Researcher: What surface does the binder cover on this target, an FCD domain-containing protein from Erysipelotrichaceae?

Modeller: A largely helical face, with nonpolar side chains bordered by charged ones. The binder, a 64-residue minibinder, lays two helices against it. All structures and outcomes here are computed predictions, and none is a measurement.

Researcher: The target is: MSIALAAERADEAEIAKIRQCCNACADDIHNGSLHLQADIAFHSAIVEAAHNEVLVRITPMIHDGVGVFIDYQNHGQIEMTLQSHEAVCQAVETKNPDAAEKAMRAHMMHNQELIR

The starting binder is: MSSSRSRRKRKKILKMAVQLRQLIFRIVIRTFINRDSGEDTADEVRSLERKAIKLFDAFLKAMR

Predicted complex (target, then binder):
């Protein structure tokens, strides 16, 4: 297998993991379950795809901080969470960096409205 | 949140955490661009990493 094929397969696996975590979070929301852990897994999968030691070290504390103070039970914001996670995941799958950045910015702005 | 001052501090800390998630995601996306297209994003990624470390340090100080 050529180096180009190995790199392409790694990207596909990482994107599939991100999609998997996105779907798990959506399932929790649709089932009425608390989706905190699935949200953390979704964002962690995104970070791991960068293969960046700086990000891996700092991210857990950031995720814990967000999880403690975000109201994941706010039904008025749950649909926006679904839409923004899906938009981020689609942008990653289509490798559209401008769409991905825009989707994540919107997602983070919604999270700020959920701060308890 | 027991007081308005405590609530404001928590909101400031959480805004930094949200900003950090945003910076982290930008680093990820620029890394994907480099791997997928061959476009050299190394300087941009390094700059974003420095911003993330600086903001993370401020985040840790605010939590103390």
């Amino acid at each position: 297998m050529s180096i180009a094929l190995a790199a392409e397969r790694a990207d596909e696996a990482e994107i599939a993991k991100i999609r998997q975590c996105c779907n798990a979070c959506a399932d929790d929301i649709h089932n009425g379950s608390l989706h905190l852990q699935a949200d953390i897994a979704f964002h962690s999968a995104i970070v791991e795809a960068a293969h960046n030691e700086v990000l891996v070290r700092i991210t857990p504390m950031i995720h814990d901080g967000v999880g403690v103070f975000i109201d994941y039970q706010n039904h008025g914001q749950i649909e926006m969470t679904l839409q923004s996670h899906e938009a981020v995941c689609q942008a990653v799958e289509t490798k559209n960096p401008d769409a991905a950045e825009k989707a994540m910015r919107a997602h983070m702005m919604h999270n700020q409205e959920l701060i308890r | 949140m027991s007081s308005s001052r405590s609530r404001r501090k928590r909101k400031k800390i959480l805004k930094m955490a949200v900003q950090l998630r945003q910076l982290i995601f930008r680093i990820v996306i620029r890394t994907f661009i480099n791997r997928d297209s061959g476009e050299d994003t190394a300087d941009e990624v390094r700059s974003l990493e420095r911003k993330a470390i600086k903001l993370f340090d401020a985040f840790l100080k605010a939590m103390r």

What happens with isoleucine in place of Met1 and asparagine in place of Arg21?

Modeller: That is predicted to bind worse. Met1 has no stable contact, but Arg21 forms a salt bridge with target Asp39 and a hydrogen bond to His43. Asparagine is shorter and uncharged, a plausible cause, though the variant has no reliable pose to inspect.

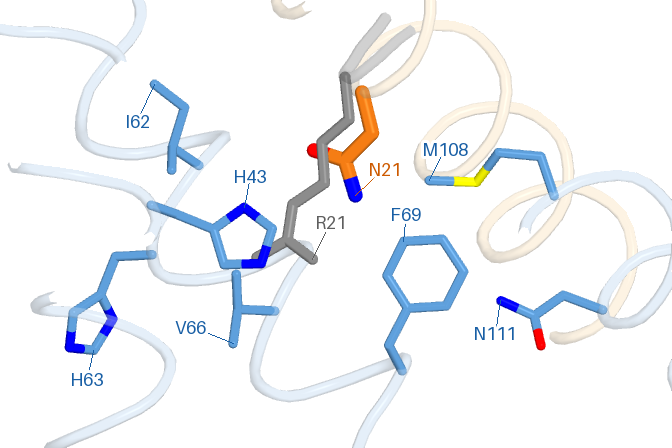
Asparagine in place of Arg21 near target His43 and Val66, with the old side chain gray, the new one orange and target residues blue. Only one of the repeated predictions is pictured each time, with dashes for its possible hydrogen bonds; the discussion ignores those that don't recur across predictions.

Researcher: And threonine in place of Arg21, lysine in place of Ile29 and tyrosine in place of Phe32?

Modeller: Predicted binding is far worse, with no dependable placement. Threonine cannot keep the salt bridge, lysine brings charge where Ile29 meets target Pro97 and Ala100, and tyrosine adds a hydroxyl where Phe32 meets target Ala49. Any of these could contribute.

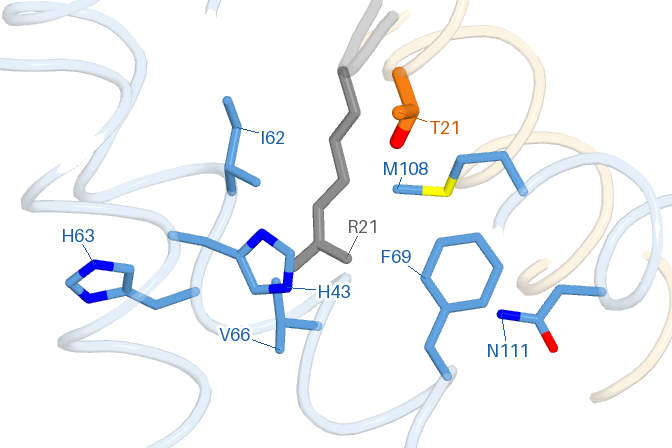
Threonine in place of Arg21, near target His43, Val66 and Met108.

Researcher: What about aspartate in place of Arg26 and leucine in place of Phe56?

Modeller: The pair is predicted to bind about as well as the start, which remains the current lead. The salt bridge from Arg26 to target Glu101 disappears, so it seems dispensable. Leucine keeps the ring's contacts with target Ile58 and Met61, though not Ile62.

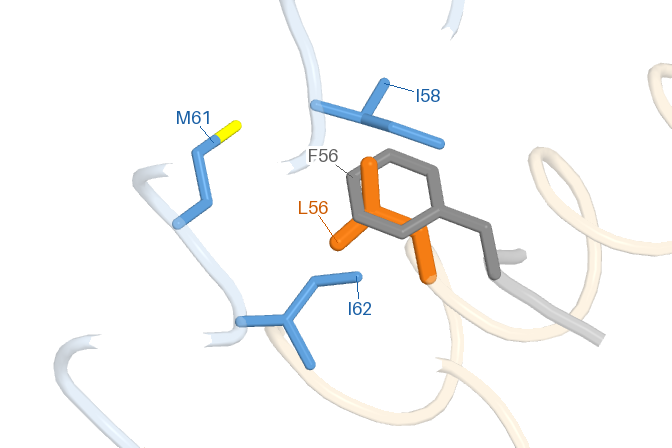
Leucine in place of Phe56, beside target Ile58, Met61 and Ile62.

Researcher: Next, glutamate in place of Lys15, serine in place of Gln22 and glycine in place of Arg35?

Modeller: This step is predicted to bind worse, and its pose is uncertain. Lys15 and Gln22 only graze the target, whereas Arg35, in the binder's loop, pairs with target Asp11 and Glu14 and hydrogen-bonds to the Ala49 backbone. Losing that side chain is the likeliest cost.

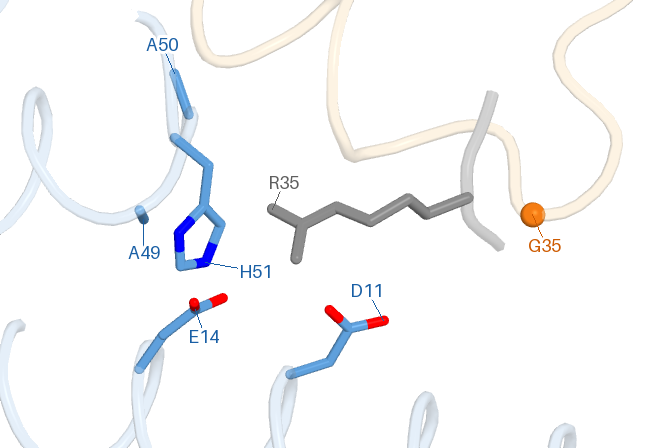
Glycine in place of Arg35 near target Asp11, Glu14 and Ala49, with the variant overlaid on the earlier pose.

Researcher: Glutamine in place of Leu14, tryptophan in place of Leu20 and threonine in place of Leu60?

Modeller: The model expects worse binding and settles on no pose. Leu14 rests on target Phe69 and Ile115, Leu20 on Ile62, and Leu60 on Met61. Added polarity or bulk could disturb these greasy contacts.

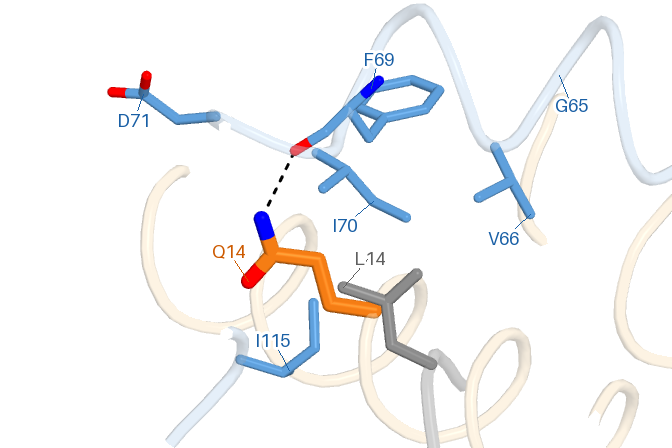
Glutamine in place of Leu14, near target Phe69 and Ile115.

Researcher: How does tyrosine in place of Phe25 fare with glycine in place of Arg35?

Modeller: It is predicted to bind worse, without a trustworthy pose. Phe25 sits among target Ile46, Val88, Ala100 and Met104, where a hydroxyl would need accommodating. However, Gly35 has now appeared in two setbacks, so tyrosine may not be responsible.

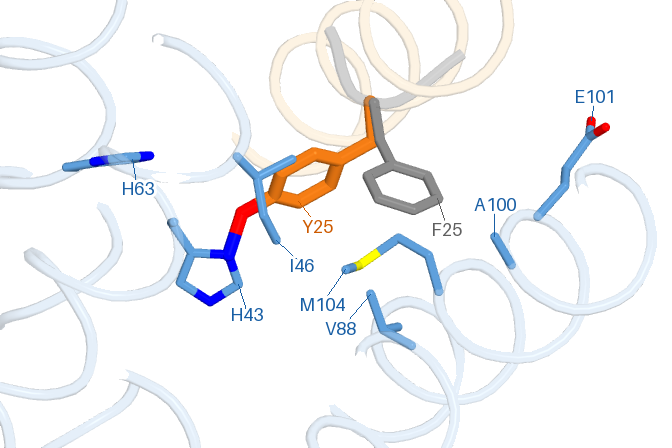
Tyrosine in place of Phe25, near target Ile46, Val88 and Met104.

Researcher: And alanine in place of Leu14 with glycine in place of Asp36?

Modeller: This is predicted to bind better and becomes the current lead. Alanine keeps leucine's contacts with target Phe69 and Ile115 and adds Val68 and Tyr72. Binder Ala17 and Val18 also reach Phe69, so a smaller side chain may let the helix settle closer. Glycine gives up a salt bridge to target Lys95, and its own contribution cannot be separated.

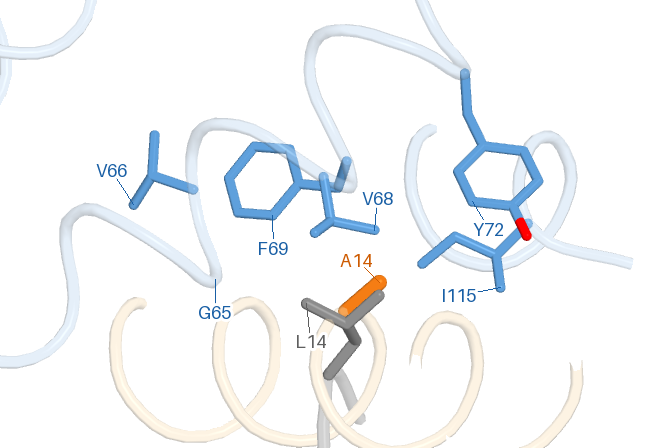
Alanine in place of Leu14, beside target Val68, Phe69, Tyr72 and Ile115.

Researcher: Tryptophan in place of Arg21, tyrosine in place of Ile24, aspartate in place of Ile33 and tyrosine in place of Asn34?

Modeller: Far worse binding is predicted, and no clear pose emerges. The bridge to target Asp39 is again impossible. A larger ring replaces Ile24 against target Leu55, and charge and bulk arrive where Ile33 and Asn34 meet target Pro97. The blame could be shared.

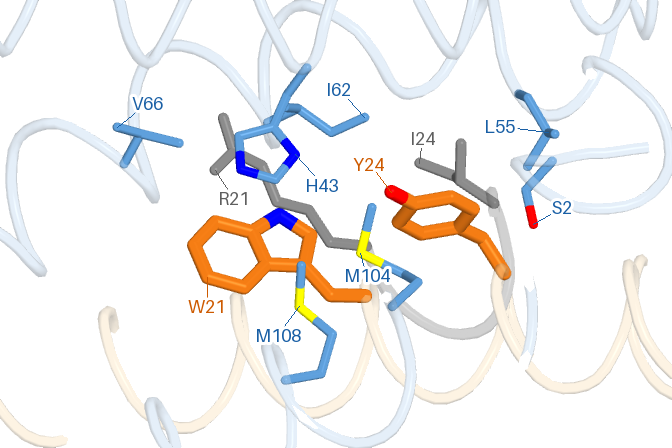
Tryptophan in place of Arg21 and tyrosine in place of Ile24, near target His43, Leu55 and Val66.

Researcher: What of aspartate in place of Phe25 and glycine in place of Ser37?

Modeller: They are predicted to bind far worse than the current lead. Aspartate hydrogen-bonds to target His43 and still touches Met104, but abandons the ring's contacts with Ile46, Val88, Val92 and Ala100. Binder position 37 has no stable contact either way, so a small, charged group in a nonpolar pocket is the probable cause.

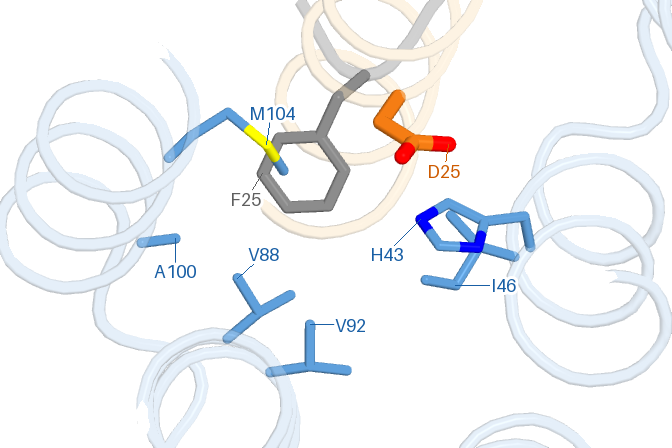
Aspartate in place of Phe25, with target His43, Ile46, Val88 and Met104.

Researcher: Phenylalanine in place of Leu20, valine in place of Ile24, alanine in place of Thr31 and phenylalanine in place of Arg35?

Modeller: The prediction is far worse binding, with the placement unresolved. Thr31 only brushes target Ala50, but the other replacements reshape the packing against target Ile62 and Leu55 and remove Arg35's bridge to target Asp11. None is isolated.

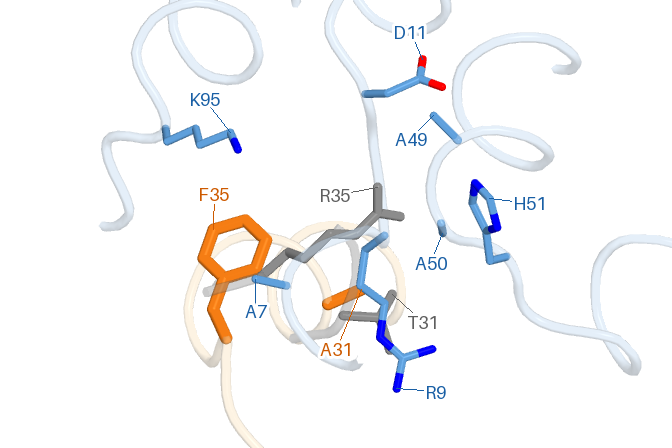
Phenylalanine in place of Arg35 and alanine in place of Thr31, near target Asp11, Ala49 and Ala50.

Researcher: Now glutamate in place of Thr31, phenylalanine in place of Ile33 and leucine in place of Ala52?

Modeller: Together they are predicted to bind better, and all pass into the current lead. Glutamate reaches past threonine's faint contact to hydrogen-bond with target Asn52. Phenylalanine keeps target Lys95 and Pro97 and adds Asn96 and Ala100, while binder Leu52 rests against target Ile58, which alanine scarcely reaches. Each seems to fill spare room.

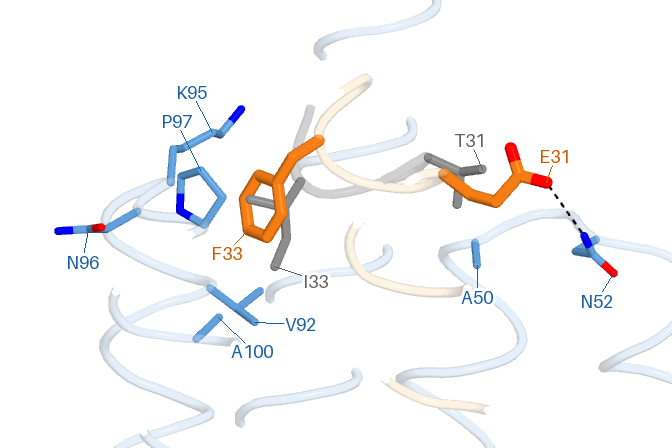
Phenylalanine in place of Ile33 and glutamate in place of Thr31, with target Asn52, Lys95, Pro97 and Ala100.

Researcher: Tyrosine in place of Ile29 and leucine in place of Phe32?

Modeller: Predicted binding is better, making this the current lead. Tyrosine adds target Pro97 to isoleucine's contacts with Ala100 and Glu101. Leucine keeps target Ala49 and trades Ile15 and Val92 for Ala50. Binder Phe25 now meets target His43 and His107 and leaves Val88, so the gain may reflect repacking of the whole patch.

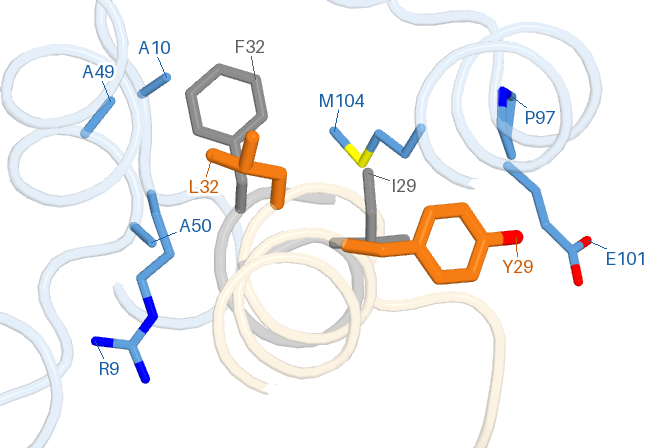
Leucine in place of Phe32 and tyrosine in place of Ile29, with target Ala49, Ala50, Pro97 and Glu101.

Researcher: Serine in place of Gln22 and tyrosine in place of Phe25?

Modeller: Predicted binding is essentially unchanged, so the current lead stays. Serine touches target Met108, as glutamine does. Tyrosine retains most of the ring's packing, loses target Met104 and hydrogen-bonds to His43. The pocket apparently accepts either ring here.

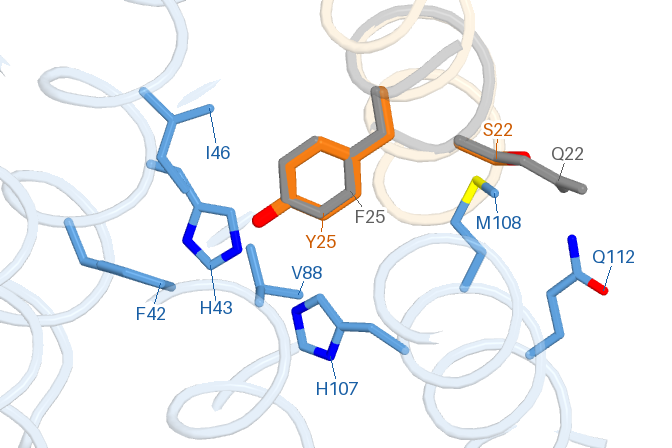
Tyrosine in place of Phe25 and serine in place of Gln22, with target His43, Ile46, His107 and Met108.

Researcher: Glutamate in place of Lys15, valine in place of Ala17, serine in place of Gln22 and tyrosine in place of Phe59?

Modeller: This combination is predicted to bind better and takes over as the current lead. Valine extends alanine's contact with target Gly65 to Val66 and Phe69. Tyrosine keeps the packing on target Ile62 and Gly65 and hydrogen-bonds to the Gly65 backbone. These look like the useful changes, since Glu15 and Ser22 simply keep their predecessors' partners, target Ile115 and Met108. Their presence here also strengthens the earlier suspicion of Gly35.

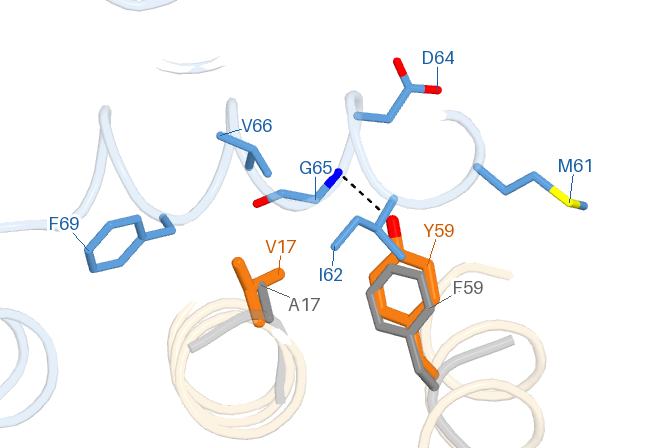
Tyrosine in place of Phe59 and valine in place of Ala17, with target Ile62, Gly65, Val66 and Phe69.

Researcher: Asparagine in place of Ser4, with aspartate in place of both Phe25 and Arg26?

Modeller: That is predicted to bind worse. Binder positions 4 and 26 have no lasting contact before or after. Asp25 keeps only target Met108 from the ring's partners, and binder Tyr29 loses a hydrogen bond to the target's Pro97 backbone. Emptying the pocket again seems costly.

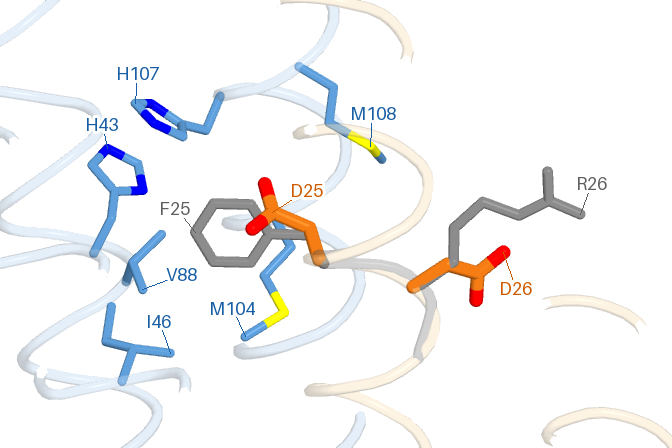
Aspartate in place of both Phe25 and Arg26, near target His43, Ile46, Met104 and Met108.

Researcher: Alanine in place of Lys11, arginine in place of Ile24, leucine in place of Phe25 and isoleucine in place of Phe56?

Modeller: The variant is predicted to bind far worse, and its pose shifts. Arg24 trades packing on target Leu55 for a salt bridge with Asp64. Ala11 loses target Tyr72, Leu25 holds no stable contact, and Ile56 only skims target Ile62, leaving Ile58 and Met61. The new bridge apparently cannot repay so much lost packing.

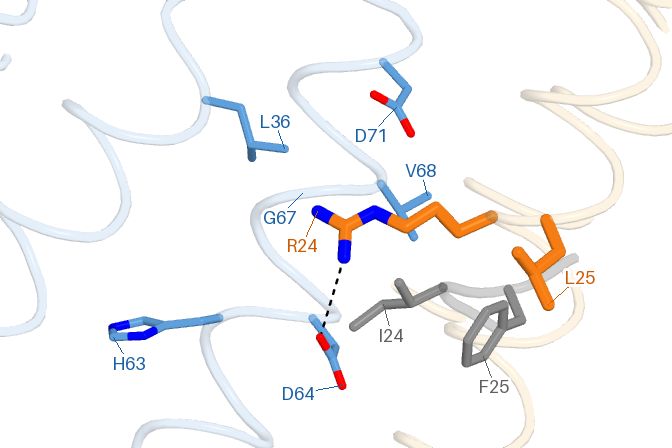
Leucine in place of Phe25 and arginine in place of Ile24 near target His63, Asp64 and Val68, with the old binder overlaid on the new pose.

Researcher: Which design comes out best overall?

Modeller: The one from the step that introduces Val17 and Tyr59. It has a confidently modelled interface and is predicted to bind far better than the start.

Its sequence is: MSSSRSRRKRKKIAEMVVQLRSLIFRIVYRELFNRGSGEDTADEVRSLERKLIKLFDAYLKAMR

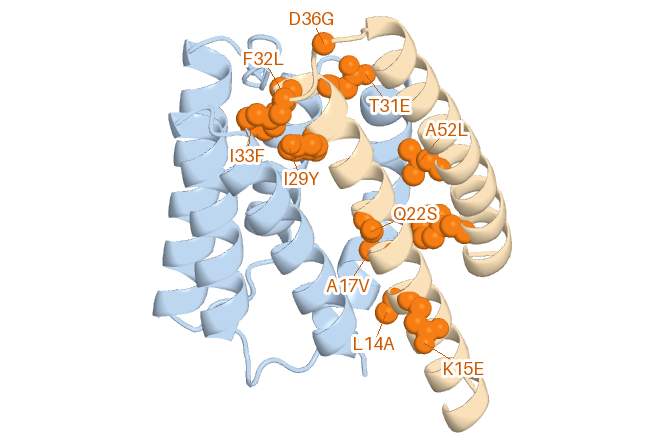
The final complex, with the target pale blue, the binder pale orange and side chains that differ from the start as orange spheres.

Researcher: What does this target want from a binder?

Modeller: The predictions favor arginine at binder position 21, paired with target Asp39, and an aromatic ring at 25, against target His43, Ile46 and Met108. Around them, they favor nonpolar side chains at binder positions 20, 24, 52 and 56, covering the target from Leu55 to Ile62, with compact alanine at 14 and valine at 17 beside target Phe69.

Though introduced in groups, other favored binder residues are Tyr29 and Phe33 by target Pro97, Leu32 by Ala50, Glu31 by Asn52 and Tyr59 by Gly65. The predictions argue against aspartate at binder position 25 and against replacing Arg21. They also favor keeping Ile24 and Arg35, although the latter's final contact, with target Ala6, does not explain why.